The target is the DUF4283 domain-containing protein of Chenopodium quinoa.

Target sequence: MVFKQTPMWVRLLDVPLKKRSLEVMYDVGEFLGGFIEADESDPLGWRDSLRIKILVDINKPLRRGLFLAMGKNQSRWVDINYERLADF

Starting minibinder sequence: ERVFRFRVEDEEEGMALLQRYVERMEENPGMPVIVRIETADGSRFFFRQDADGEEIVFFLPALQ

The predicted pose of the binder on its target:
Amino acid sequence: MVFKQTPMWVRLLDVPLKKRSLEVMYDVGEFLGGFIEADESDPLGWRDSLRIKILVDINKPLRRGLFLAMGKNQSRWVDINYERLADF
Amino acid sequence: ERVFRFRVEDEEEGMALLQRYVERMEENPGMPVIVRIETADGSRFFFRQDADGEEIVFFLPALQ
Repeated sequence: MVFKQTPMWVRLLDVPLKKRSLEVMYDVGEFLGGFIEADESDPLGWRDSLRIKILVDINKPLRRGLFLAMGKNQSRWVDINYERLADF
Repeated sequence: ERVFRFRVEDEEEGMALLQRYVERMEENPGMPVIVRIETADGSRFFFRQDADGEEIVFFLPALQ
């Protein structure tokens, strides 16, 4: 076993509508381990979530979410759902 | 762009440092900046202010 990081698609739930942008997706991806790409088929997450591909360190506990704040009293928890692990 | 990176001991210190930078940057809207803070107990903070003065903060609690 040689790989410590693996590409994964993840979904970010409950990102505020006004923060659903490529810039925010990039920032979140870098914050979580490394941004690879965003799913352009539903770029604003109109259905339910933003979908991004990131690098995940499989030797550490997976983050189930993050707190996002945009000013006074506008903090919220954003769930992170991991779609699948890459095969090795 | 300006990127500031800090490593501090714990979440409380990280939060205090982040709040200091958020307040300073609110006095300087339109200055693009990124602040990243990592703590020894595993928490992480991210702050960005863009040229339009829009801000975003991410926070990850220490691992359980």

All structures and outcomes here are computed predictions, with no binding measurements behind them.

## Variant 1

Problem: Binder Arg44 rests against target Phe31 and hydrogen-bonds to its backbone. Binder Phe59 lies against target Phe67 and pairs with it backbone to backbone. What do Arg44Lys and Phe59Tyr do together?

Solution: They are expected to enhance affinity, and both are carried forward. The new residues keep the old contacts, while binder Pro61 gains one with target Trp77. Neither substitution can be credited alone.

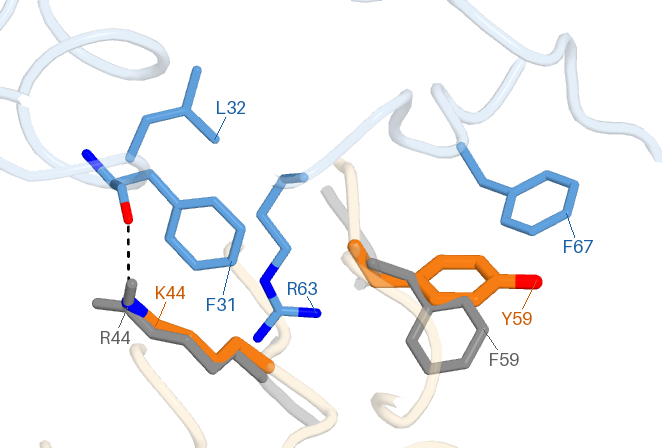
Phe59Tyr and Arg44Lys near target Phe31, Arg63 and Phe67, with old side chains gray, new ones orange and target residues blue. These views use one predicted model apiece and draw its polar contacts as dashes; the discussion ignores those that don't recur across predictions.

## Variant 2

Problem: Arg36, on the binder's second strand, only grazes target Glu30 and Phe31. How does Arg36Ala fare?

Solution: Predicted affinity is about the same, so Arg36 stays. Ala36 meets target Phe31, while binder Lys44 loses its hydrogen bond and nears the like-charged target Arg63. Binder Ile56 trades target Leu68 for Glu23. These shifts may be minor or may cancel.

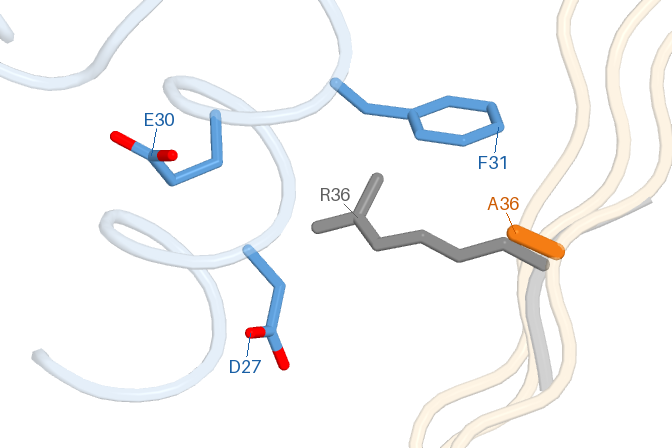
Arg36Ala beside target Asp27, Glu30 and Phe31.

## Variant 3

Problem: Phe58, on the binder's fourth strand, sits against Asp27, Val28 and Phe31 of a target helix and Leu68 of a target strand. What follows from Phe58Leu?

Solution: This substitution is expected to enhance affinity greatly and is kept. Leucine touches the same residues, and binder Pro61 loses target Trp77, so the contacts do not explain the gain. A smaller, branched side chain may fit between helix and strand better than a rigid ring.

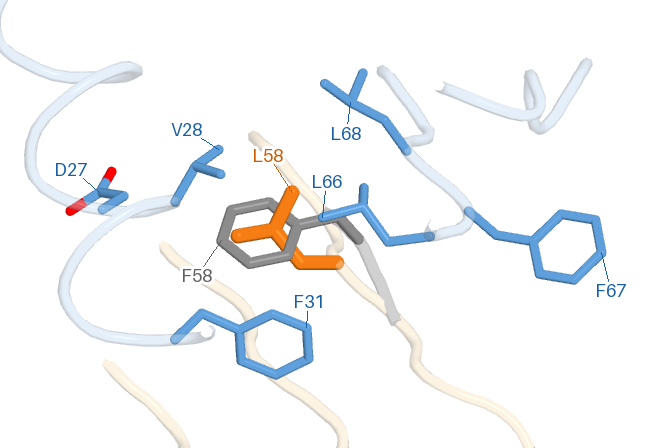
Phe58Leu among target Asp27, Val28, Phe31 and Leu68.

## Variant 4

Problem: On the same binder strand, the backbone of Glu55 hydrogen-bonds to target Lys19, and Leu60 contacts target Phe31, Arg63 and Leu66. What is the effect of Glu55Val with Leu60Ala?

Solution: The pair is expected to reduce affinity and is dropped. Val55 bonds to the backbone of target Gly71 instead, and Ala60 no longer reaches target Leu66. Lost hydrophobic packing is a plausible cause.

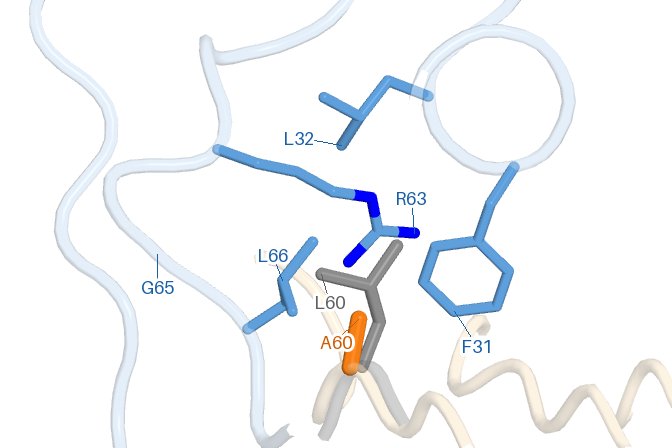
Leu60Ala near target Phe31, Arg63 and Leu66.

## Variant 5

Problem: Glu26, in the binder's helix, brushes target Lys72, while binder Leu58 nestles among target Asp27, Val28, Phe31 and Leu68. How do Glu26Gln and Leu58Gly fare?

Solution: Expected to reduce affinity sharply, they are discarded. No reliable bound arrangement emerges. Glycine probably leaves a cavity and makes the strand floppier, though its effect is not isolated.

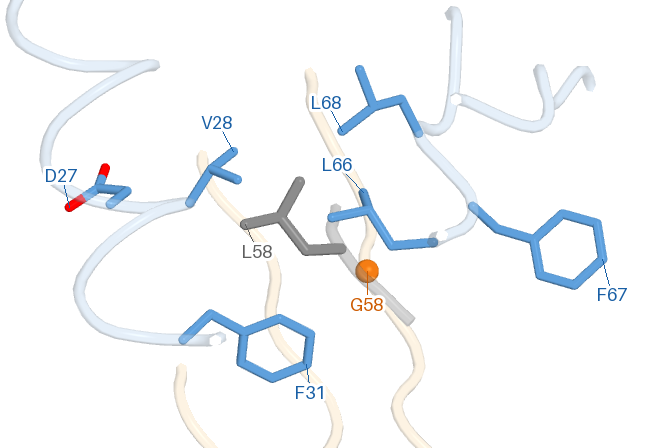
Leu58Gly among target Asp27, Val28, Phe31 and Leu68.

## Variant 6

Problem: Phe46, on the binder's third strand, covers target Asp27 and Phe31, and binder Glu54 scarcely reaches target Lys19. What happens with Phe46Tyr and Glu54Leu?

Solution: The variant is expected to reduce affinity greatly and is set aside. Its placement on the target is uncertain. The tyrosine hydroxyl may be hard to accommodate, or the lost negative charge near target Lys19 may matter.

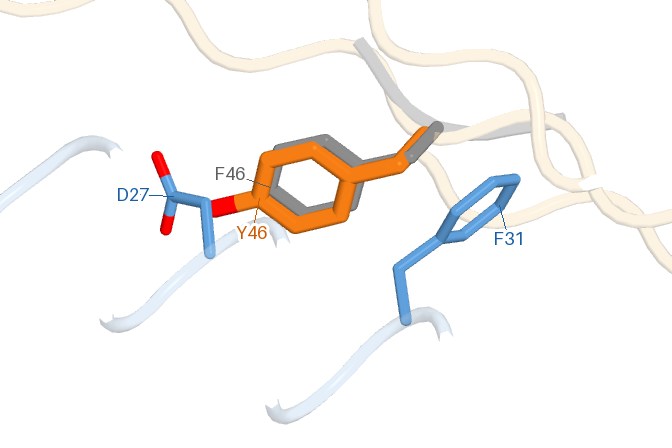
Phe46Tyr, overlaid on the earlier design's pose, beside target Asp27 and Phe31.

## Variant 7

Problem: Binder Glu55 bonds through its backbone to target Lys19. Binder Val57 touches target Ala69 and pairs with its backbone. What do Glu55Met and Val57Ile do?

Solution: Together they are expected to enhance affinity, giving a new best design so far. The earlier contacts persist, and Met55 now lies against target Gly71. Added nonpolar surface along the strand may help, but each substitution's share is unknown.

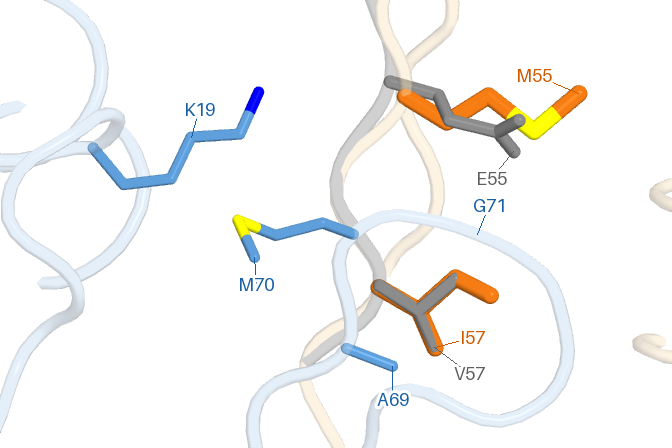
Glu55Met and Val57Ile alongside target Lys19, Ala69, Met70 and Gly71.

## Variant 8

Problem: Binder Phe45 has only a glancing contact with target Phe31. Pro61, in the binder's loop after the fourth strand, leans on target Phe67 and bonds through its backbone to target Arg63. How do Phe45Met and Pro61Tyr fare?

Solution: They are expected to reduce affinity steeply, and neither is kept. The complex cannot be modelled with confidence. Proline's ring restricts the backbone, which may hold this loop in position, although Phe45Met could also contribute.

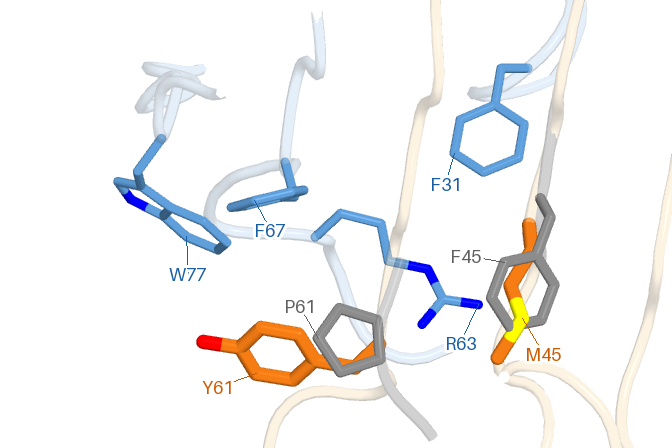
Pro61Tyr and Phe45Met with target Phe31, Arg63, Phe67 and Trp77.

## Variant 9

Problem: Binder Tyr59 pairs with and rests on target Phe67, and binder Leu60 meets target Phe31, Arg63 and Leu66. What follows from Tyr59Ile with Leu60Asp?

Solution: This combination is expected to reduce affinity greatly and is rejected. Ile59 preserves the tyrosine's contacts. Asp60 forms a salt bridge with target Arg63 but loses Leu66. Binder Gly42 also loses its hydrogen bond to target Arg63, and binder Met55 leaves target Gly71. The salt bridge probably cannot repay the cost of placing a charge in a largely nonpolar site.

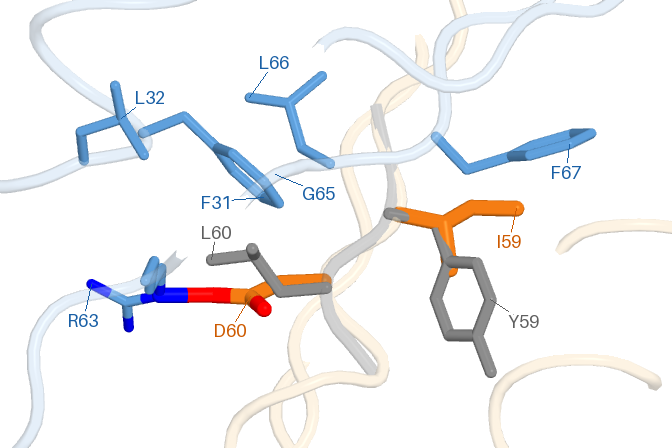
Leu60Asp and Tyr59Ile near target Phe31, Arg63, Leu66 and Phe67.

## Variant 10

Problem: Binder Met55 engages target Lys19 and Gly71, while binder Leu60 sits among target Phe31, Arg63 and Leu66. What is the effect of Met55Glu and Leu60Gln?

Solution: They are expected to reduce affinity, so the best design so far stands. Both positions keep their contacts, and Gln60 adds a hydrogen bond to the backbone of target Gly65, but binder Gly42 loses its bond to target Arg63. Position 60 seems to prefer a nonpolar side chain, though restoring Glu55 may also cost something.

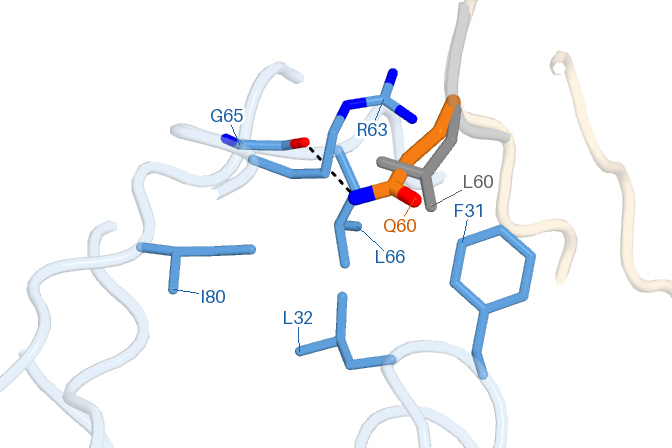
Leu60Gln near target Phe31, Arg63, Gly65 and Leu66.

## Variant 11

Problem: Binder Pro61 touches target Phe67 and hydrogen-bonds through its backbone to target Arg63. What does Pro61Trp do alone?

Solution: It is expected to reduce affinity sharply and is not adopted. No dependable complex is predicted. This isolates position 61, where the cause may be lost rigidity, added bulk or both.

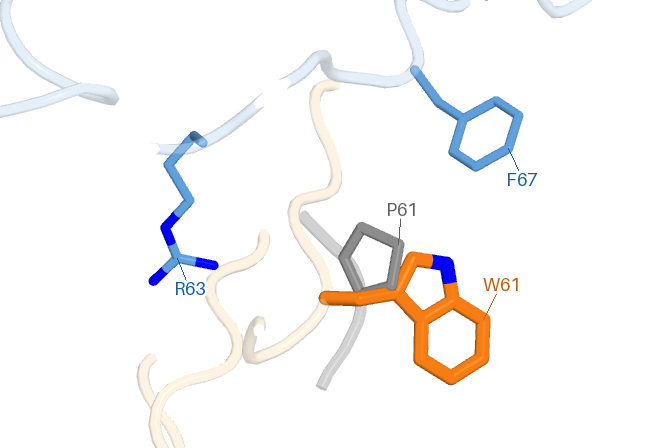
Pro61Trp beside target Arg63 and Phe67.

## Variant 12

Problem: In the best design so far, binder Glu26 forms a salt bridge with target Lys72. Binder Arg48 forms another with target Asp27 and touches target Glu23. How do Glu26Val and Arg48Met fare?

Solution: The pair is expected to reduce affinity greatly and is dropped. The binder finds no convincing position on the target. Neither new side chain can form a salt bridge, which suggests that at least one of these charge pairs matters.

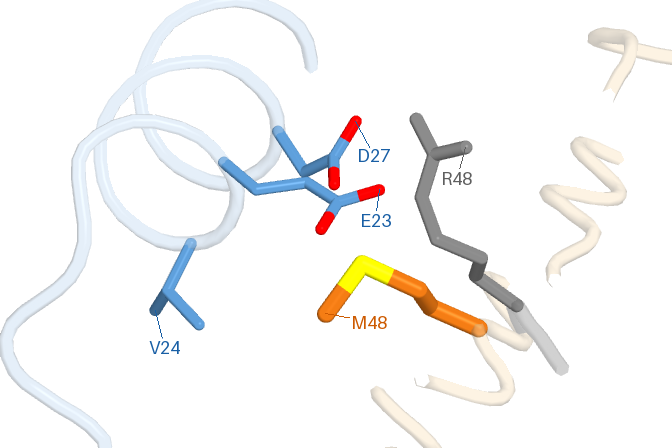
Arg48Met facing target Glu23, Val24 and Asp27.

## Variant 13

Problem: Binder Glu54 skims target Lys19, and binder Pro61 contacts target Arg63 and Phe67. What happens with Glu54Arg and Pro61Met?

Solution: Expected to reduce affinity severely, both are discarded. The bound geometry is unresolved. Losing proline again seems a likely cause, although arginine could also repel target Lys19.

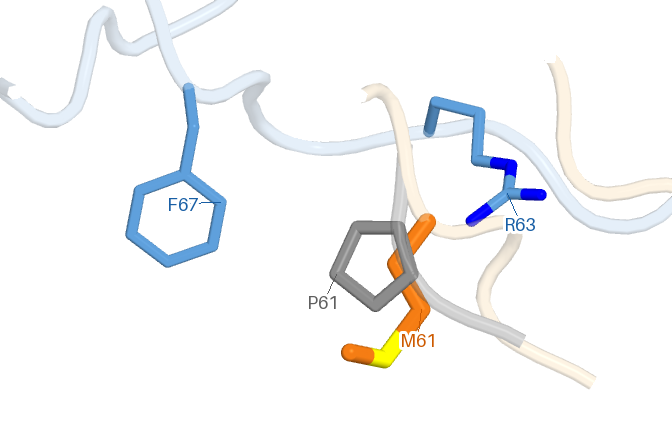
Pro61Met, overlaid on the earlier design's pose, beside target Arg63 and Phe67.

## Variant 14

Problem: Binder Ile56 tucks against target Val24 and Leu68, and binder Tyr59 lies along target Phe67. What follows from Ile56Val with Tyr59Lys?

Solution: The variant is expected to reduce affinity greatly and is not kept. It yields no trustworthy interface to inspect. Valine may underfill the hydrophobic patch, and lysine may cover target Phe67 less well than an uncharged side chain.

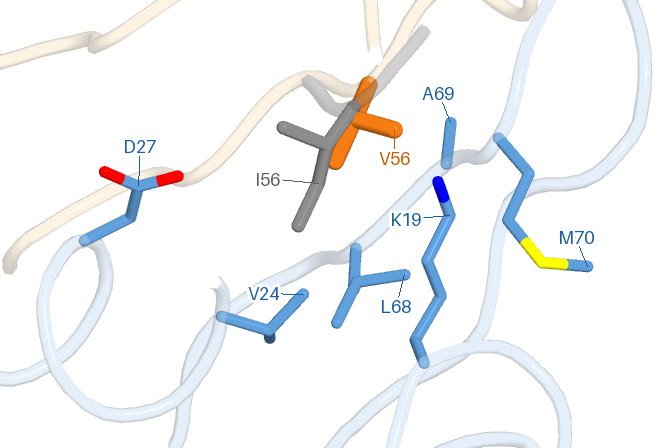
Ile56Val, overlaid on the earlier design's pose, near target Lys19, Val24 and Leu68.

## Variant 15

Problem: Binder Met55 rests on target Gly71 and bonds through its backbone to target Lys19. What does Met55Arg do?

Solution: Affinity is expected to stay about level, and Met55 remains. Arg55 keeps the backbone bond but leaves target Gly71, and binder Glu26 loses its salt bridge with target Lys72. Neither lost contact therefore appears essential.

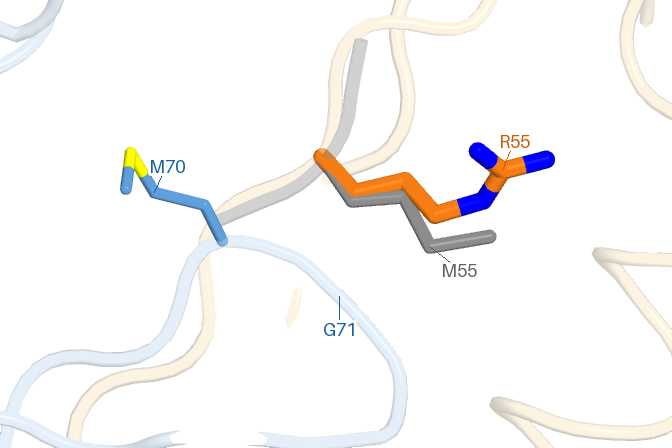
Met55Arg beside target Met70 and Gly71.

## Variant 16

Problem: Binder Arg36 makes only slight contact with target Glu30. How does Arg36Trp fare?

Solution: Predicted affinity hardly changes, so Arg36 is retained. Tryptophan lies against target Glu30 and Phe31, but extra contact at this edge of the interface apparently adds little.

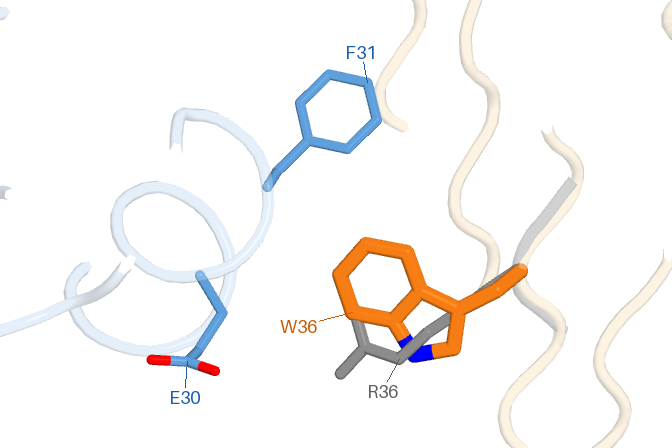
Arg36Trp beside target Glu30 and Phe31.

## The resulting design

The overall best is variant 7, which carries Arg44Lys, Glu55Met, Val57Ile, Phe58Leu and Phe59Tyr. Together these are expected to enhance affinity greatly over the start, and the interface is predicted with confidence.

Final sequence: ERVFRFRVEDEEEGMALLQRYVERMEENPGMPVIVRIETADGSKFFFRQDADGEMIILYLPALQ

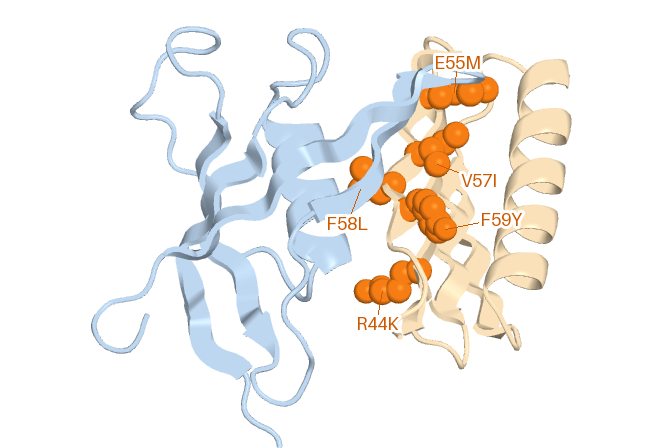
The final complex, with the target pale blue, the binder pale orange and side chains that differ from the start as orange spheres.

## What this target wants

The predictions favor a binder strand that pairs with the target's backbone at Phe67 and Ala69, through binder Tyr59 and Ile57. The alternating binder positions 56, 58 and 60 present aliphatic side chains to target Val24, Val28, Phe31, Leu66 and Leu68. Leucine at 58 is the clearest single gain. Isoleucine at 56 and leucine at 60 also appear favored, on the evidence of paired substitutions.

Around this core, the predictions favor keeping binder Pro61 and, less certainly, binder Phe46 against target Phe31 and binder Arg48 opposite target Asp27. Binder positions 36 and 55 are more tolerant. The change most clearly disfavored is replacing binder Pro61. Glycine at 58, a small, polar or charged residue at 60, and removal of both salt bridges also look best avoided.